The starting design is a 94-residue minibinder directed at a bacterial type I site-specific deoxyribonuclease, or possibly one domain of it.

Target: MSTPEQQAREQIDRQLTACGWVVQDRAALNLYASRGVAVREFPLETGYADYLLFVDGRAVGVVEAKKAGTTLSGVAEQAARYTTGLPENIPHVTLPLPFQYESTGLETYFRDNRDPHPRSRRVFAFHRPETLAEWAVGAGWVVGAGLRPAPCASS

Starting design: MRKLKLDFILYSDDLSEDVKKFLKQIKEEFEQFMPVSIMLINEEYPDLSEEEKEEILLKKKRSELEENIKFLSEEYGVPESIVDFELTFVDKDN

All structures here are models, and every rise, fall or tie in binding is a computed estimate rather than a measurement.

Two binder helices lie along a target loop spanning Arg119 to His127. On the first, Phe33 rests against target residues Val123 through His127, Glu29 forms a salt bridge with Arg121, and Val36 and Met39 reach Ala18 on a target helix. On the second, Glu64 touches the target's Phe124, Phe71 lies along Arg119 to Arg121, and Glu67 and Glu75 pair with Arg122 and Arg119, respectively.

Swaps always refer to the binder. Each variant is compared with the parent sequence, meaning the best design so far.

## Variant 1: E17I and Q32W

With E17I and Q32W, predicted binding is weaker. In the parent sequence, Gln32 hydrogen-bonds to the target's Thr131 and Arg128 backbone, while Glu17 has no lasting contact. Tryptophan's bulky ring may be unable to reproduce those bonds, but the variant cannot be placed reliably enough to tell.

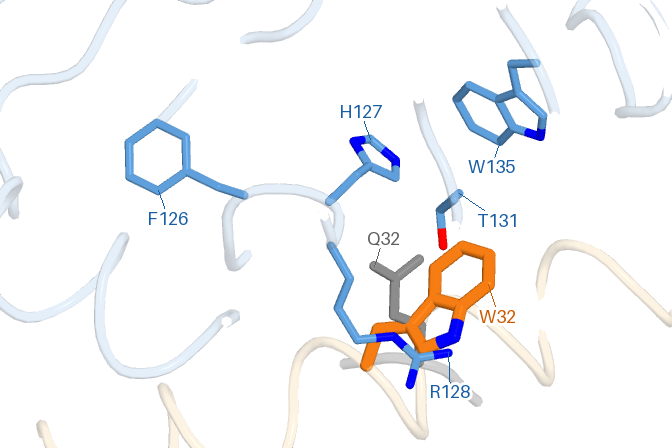
Q32W near target His127, Arg128 and Thr131, with the old side chain gray, the new one orange and target residues blue. Throughout, dashed lines are the polar contacts of just the one model drawn; the discussion ignores those that don't recur across predictions.

## Variant 2: F33Y and N68Q

The combination of F33Y and N68Q underperforms in silico. Phe33 sits closely against the target loop, whereas Asn68 only grazes Arg121 and Arg122. Tyrosine's added hydroxyl would need room and a polar partner, which this spot may lack. No dependable binding arrangement emerges to test that idea.

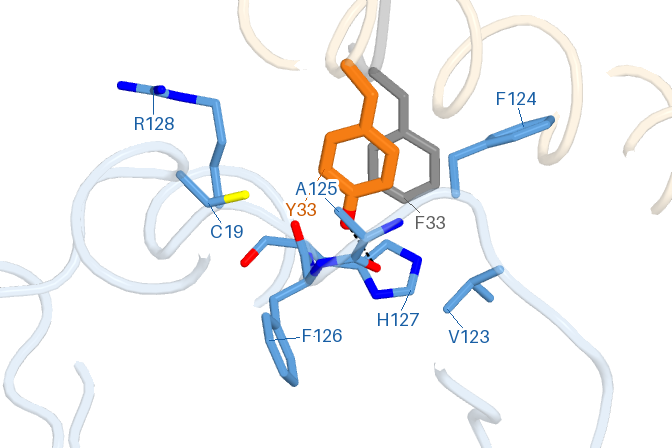
F33Y beside the target stretch from Val123 to Arg128.

## Variant 3: K27F and Q32H

Computed binding goes down with K27F and Q32H. Lys27 has no regular target partner, so the contacts at stake are again those of Gln32. Histidine is polar, but its rigid ring may miss glutamine's hydrogen bonds. The variant's position is uncertain, and either swap could be responsible.

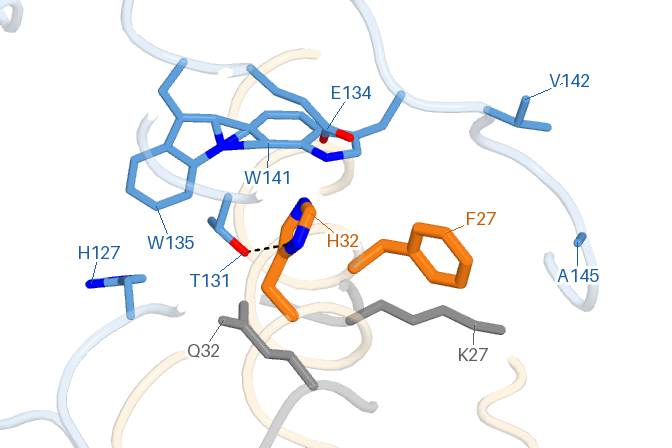
Q32H and K27F with target residues including His127, Thr131 and Trp135.

## Variant 4: F8Y and F22V

F8Y and F22V leave predicted binding about the same. Position 8, on a strand, makes no stable contact in either form, and the smaller Val22 loses phenylalanine's contact with target Arg121. As the binder shifts, its Asn68 hydrogen-bonds to the Arg122 backbone and its Tyr76 meets Arg119, perhaps offsetting the loss. The parent sequence is retained.

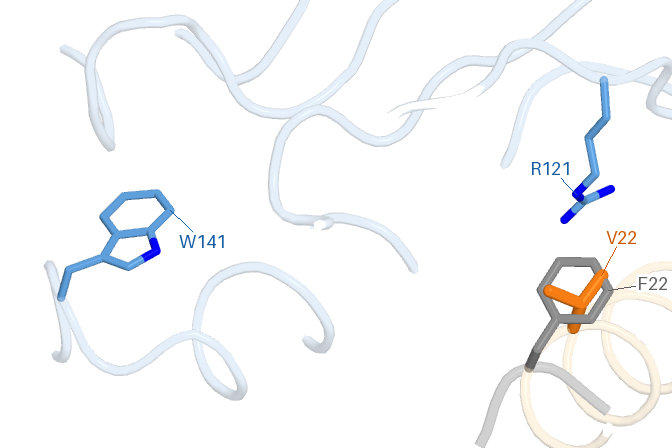
F22V with target Arg121 and Trp141.

## Variant 5: K21R and E29F

Pairing K21R with E29F gives weaker predicted binding. Lys21 has no persistent contact, but Glu29 holds both a salt bridge to target Arg121 and a hydrogen bond to His127. Phenylalanine can supply neither, a plausible cause of the decline, although the variant's placement is unresolved.

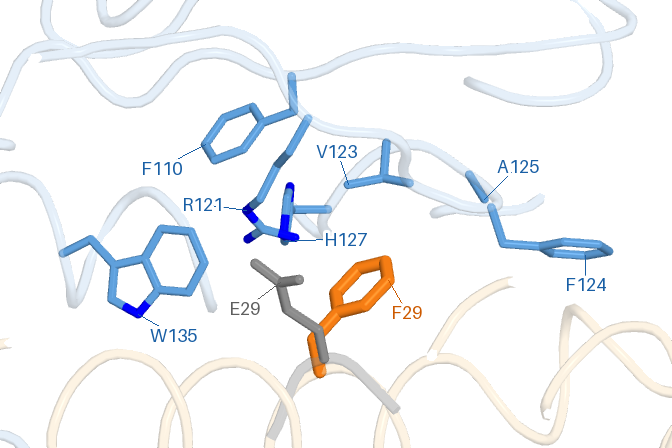
E29F, overlaid on the earlier design's pose, near target Arg121, Phe124 and His127.

## Variant 6: E44D and E64D

The variant carrying E44D and E64D outperforms its parent in silico by a wide margin. Both swaps shorten an acidic side chain by one carbon. Position 44, previously unengaged, now forms a salt bridge with target Arg14, as does neighboring Glu43. Asp64 keeps the Phe124 contact and adds a salt bridge to Arg122, which Glu67 gives up.

The binder shifts, bringing Glu29 against Phe124 and Lys60 near the like-charged Arg122, while Gln32 loses its bond to Thr131. The shorter acids may suit the spacing of the target's arginines, though their separate contributions are unknown. Both enter the parent sequence.

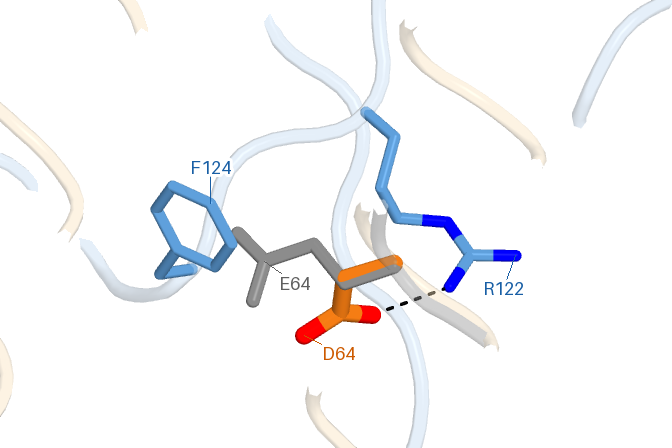
E64D with target Arg122 and Phe124, the old binder superimposed on the new pose.

## Variant 7: E29D and D44E

After E29D and D44E, computed binding goes down. The salt bridges from position 29 to target Arg121 and from position 44 to Arg14 both disappear. In the shifted complex, Asp29 instead meets the target's Tyr32, Arg58 and Pro91, and Glu44 touches Ala27. Binder Ile26 and Phe30 also leave Phe124. Both charges are preserved, which suggests that reach matters at one or both positions.

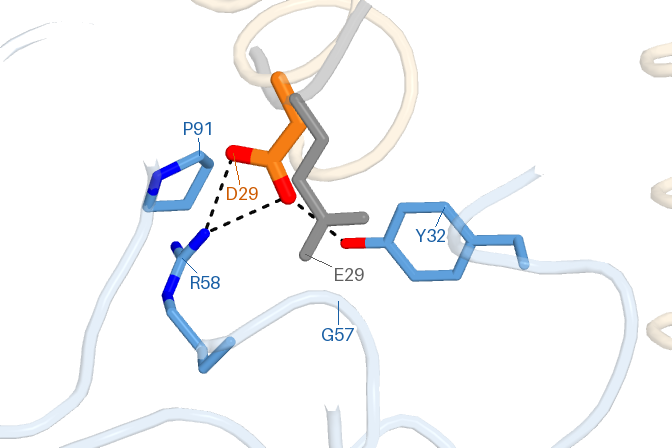
E29D with target Tyr32, Arg58 and Pro91, the old binder superimposed on the new pose.

## Variant 8: D64A and E74K

Predicted binding is weaker for D64A with E74K. Ala64 still touches target Arg122 and Phe124 but cannot form aspartate's salt bridge, and position 74 has no steady partner before or after. Binder Glu67 regains its pairing with Arg122 but comes close to the target's like-charged Glu107. The loss of the acid at 64 is a likely contributor.

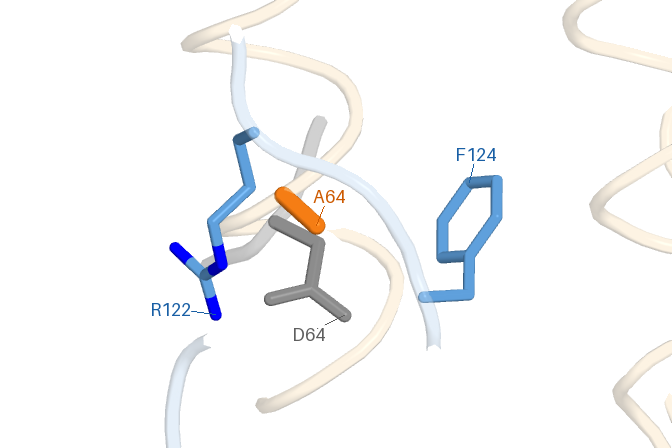
D64A beside target Arg122 and Phe124.

## Variant 9: E29K and F71H

Together, E29K and F71H underperform in silico. Lysine puts a positive charge where Glu29 paired with target Arg121, and His71 keeps none of phenylalanine's contacts with Arg119 to Arg121. The binder adopts a different pose, with Lys29 against the target's Tyr32 and Asp56. Charge repulsion, lost ring packing or both could explain the move.

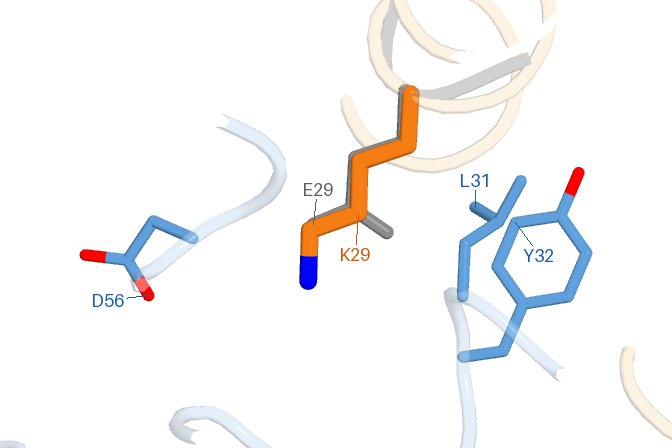
E29K with target Leu31, Tyr32 and Asp56, the old binder superimposed on the new pose.

## Variant 10: F30Y and Q32E

Computed binding goes up with F30Y and Q32E. Tyr30 lies against target Phe124, as phenylalanine did. Gln32, which by now only brushes Thr131, becomes a glutamate of similar size that forms a salt bridge with Arg128. That pairing may outweigh the contacts lost between binder Phe33 and target Phe126 and His127, and between Lys61 and Phe124. This variant becomes the parent sequence.

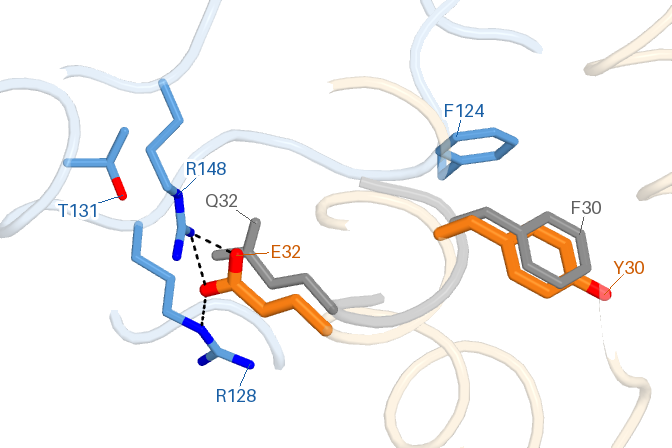
Q32E and F30Y with target Phe124, Arg128 and Thr131.

## Variant 11: V36E and N68L

With V36E and N68L, predicted binding is much weaker, and no reliable pose is found. In the parent sequence, Val36 lightly touches target Ala18, Cys19 and Arg128, and Asn68 skims Arg121, Arg122 and Phe124. Such faint contacts do little to explain so large a drop. A charge beside Ala18 or the loss of a polar group near the arginines may be costly.

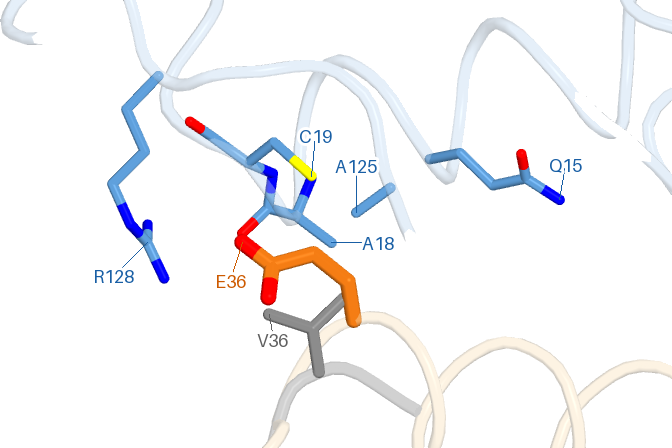
V36E, overlaid on the earlier design's pose, near target Ala18, Cys19 and Arg128.

## Variant 12: M39L and D64R

M39L combined with D64R sends computed binding sharply down. Met39 had rested on target Ala18, and Asp64 had paired with Arg122. The binder now sits differently, with Leu39 on the target's Phe42, Pro43 and Ile90, and Arg64 on its Asn30. Repulsion between Arg64 and Arg122 is a reasonable explanation, though the branched leucine may also play a part.

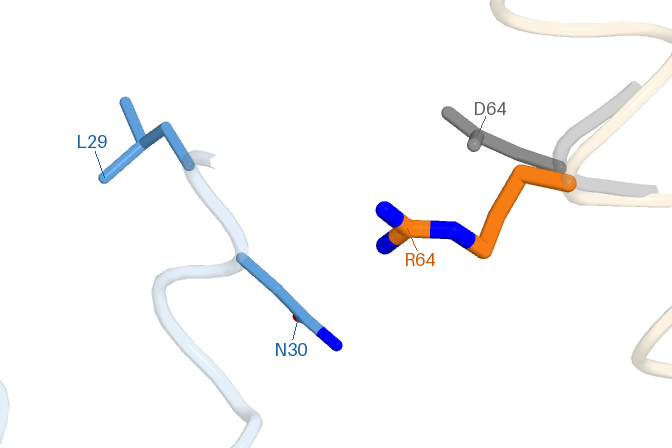
D64R with target Leu29 and Asn30, the old binder superimposed on the new pose.

## Variant 13: E29S and K61Y

The E29S and K61Y variant underperforms heavily in silico. Serine lacks the length and charge that let Glu29 touch target Phe124 and pair with Arg121; in a different pose, it hydrogen-bonds to the target's Tyr32. Tyr61 finds no partner, where lysine had grazed Phe124. The result fits a role for Glu29 in holding the binder on the loop.

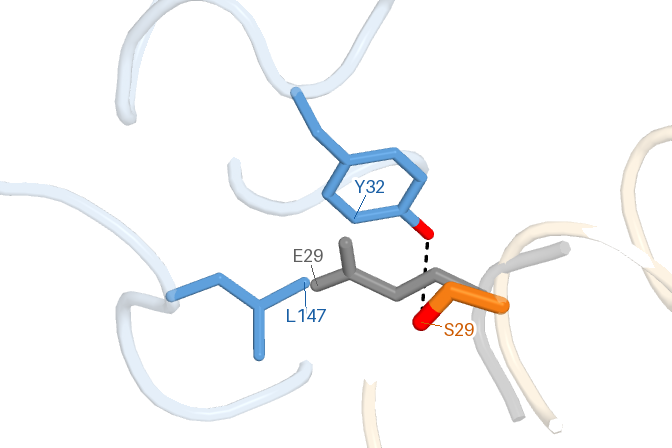
E29S with target Tyr32 and Leu147, the old binder superimposed on the new pose.

## Variant 14: K21T and L40E

Predicted binding is far weaker after K21T and L40E. Position 21 remains unengaged. Leu40 had only skimmed target Arg14, Gln15 and Ala18, and Glu40 gains a hydrogen bond to Gln15. However, the binder shifts and its Ile26 and Glu29 come off Phe124. New contacts with Trp135, His127 and Arg128 apparently fail to make up for this.

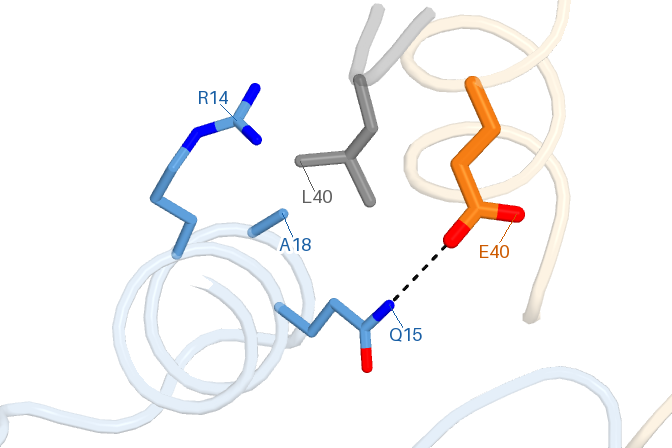
L40E beside target Arg14, Gln15 and Ala18.

## Variant 15: Y30F and D44E

Y30F and D44E, both returns to starting residues, give stronger predicted binding. Phe30 stays on target Phe124, while position 44 trades its Arg14 salt bridge for a hydrogen bond to Gln11. With a shift in pose, binder Phe33 regains His127 and Lys61 regains Phe124, although Glu32 and Phe33 lose their links to Arg128.

Better packing on the loop may outweigh the two lost salt bridges. The result also suggests that E29D was the more damaging swap in variant 7. Both reversions pass into the parent sequence.

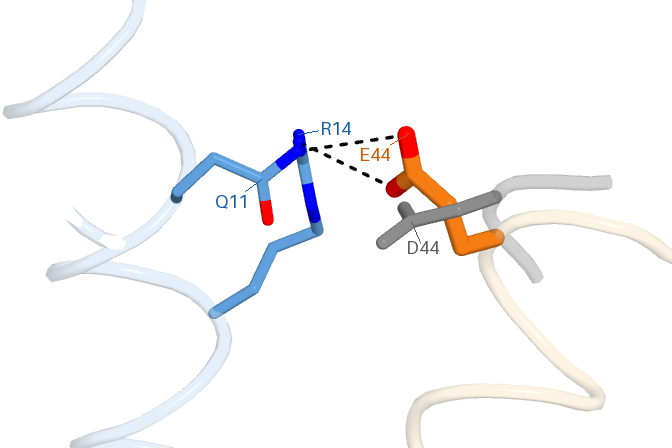
D44E with target Gln11 and Arg14.

## Variant 16: D18N and D47G

Computed binding goes down steeply with D18N and D47G. Asp18 touches target Leu147, a contact that Asn18 loses, and loop position 47 engages nothing in either form. The binder shifts, taking Phe22 off Arg121 and Ile26 and Glu29 off Phe124. Both swaps remove a negative charge facing an arginine-rich target, but the local contacts alone do not explain the size of the fall.

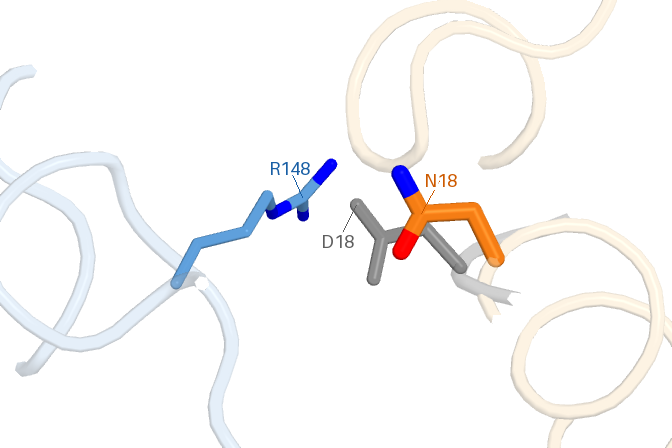
D18N with target Arg148, the old binder superimposed on the new pose.

## What the target favors

The best design overall is variant 15, which has a confidently modelled interface and far stronger predicted binding than the start. Its only net swaps are Q32E and E64D, neither of which is tested alone.

Final design: MRKLKLDFILYSDDLSEDVKKFLKQIKEEFEEFMPVSIMLINEEYPDLSEEEKEEILLKKKRSDLEENIKFLSEEYGVPESIVDFELTFVDKDN

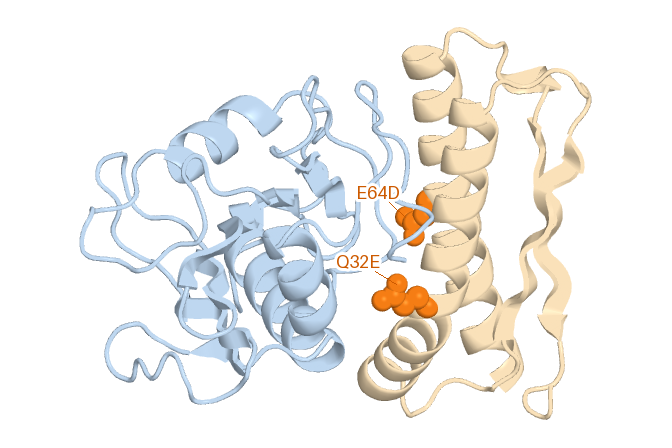
The final complex, with the target pale blue, the binder pale orange and side chains that differ from the start as orange spheres.

The predictions favor a binder that surrounds the target's Phe124. Binder Ile26, Glu29, Phe30, Phe33, Lys61, Asp64 and Leu65 all touch it, with Phe33 extending along the loop to His127. Phenylalanine is favored at 33, at 30 (where tyrosine keeps the contact) and at 71, which lies on Arg119 and Arg121. Nonpolar Val36, Met39 and Leu40 cover target Ala18.

Around this core, the models favor acids of suitable length facing the loop's arginines: Glu29 for Arg121, Asp64 for Arg122 and Glu75 for Arg119. Binder Ser63 and Asn68 add hydrogen bonds to Arg122. Glutamate suits position 32, although its salt bridge does not persist, and the best design needs no salt bridge at 44.

Since every variant carries two swaps, the cautions are inferences. The predictions argue against replacing Glu29, even with aspartate, against removing or reversing the charge at 64, and against rings at 32 or acids at 36 and 40. New polar contacts do not appear to compensate when the binder slips off Phe124.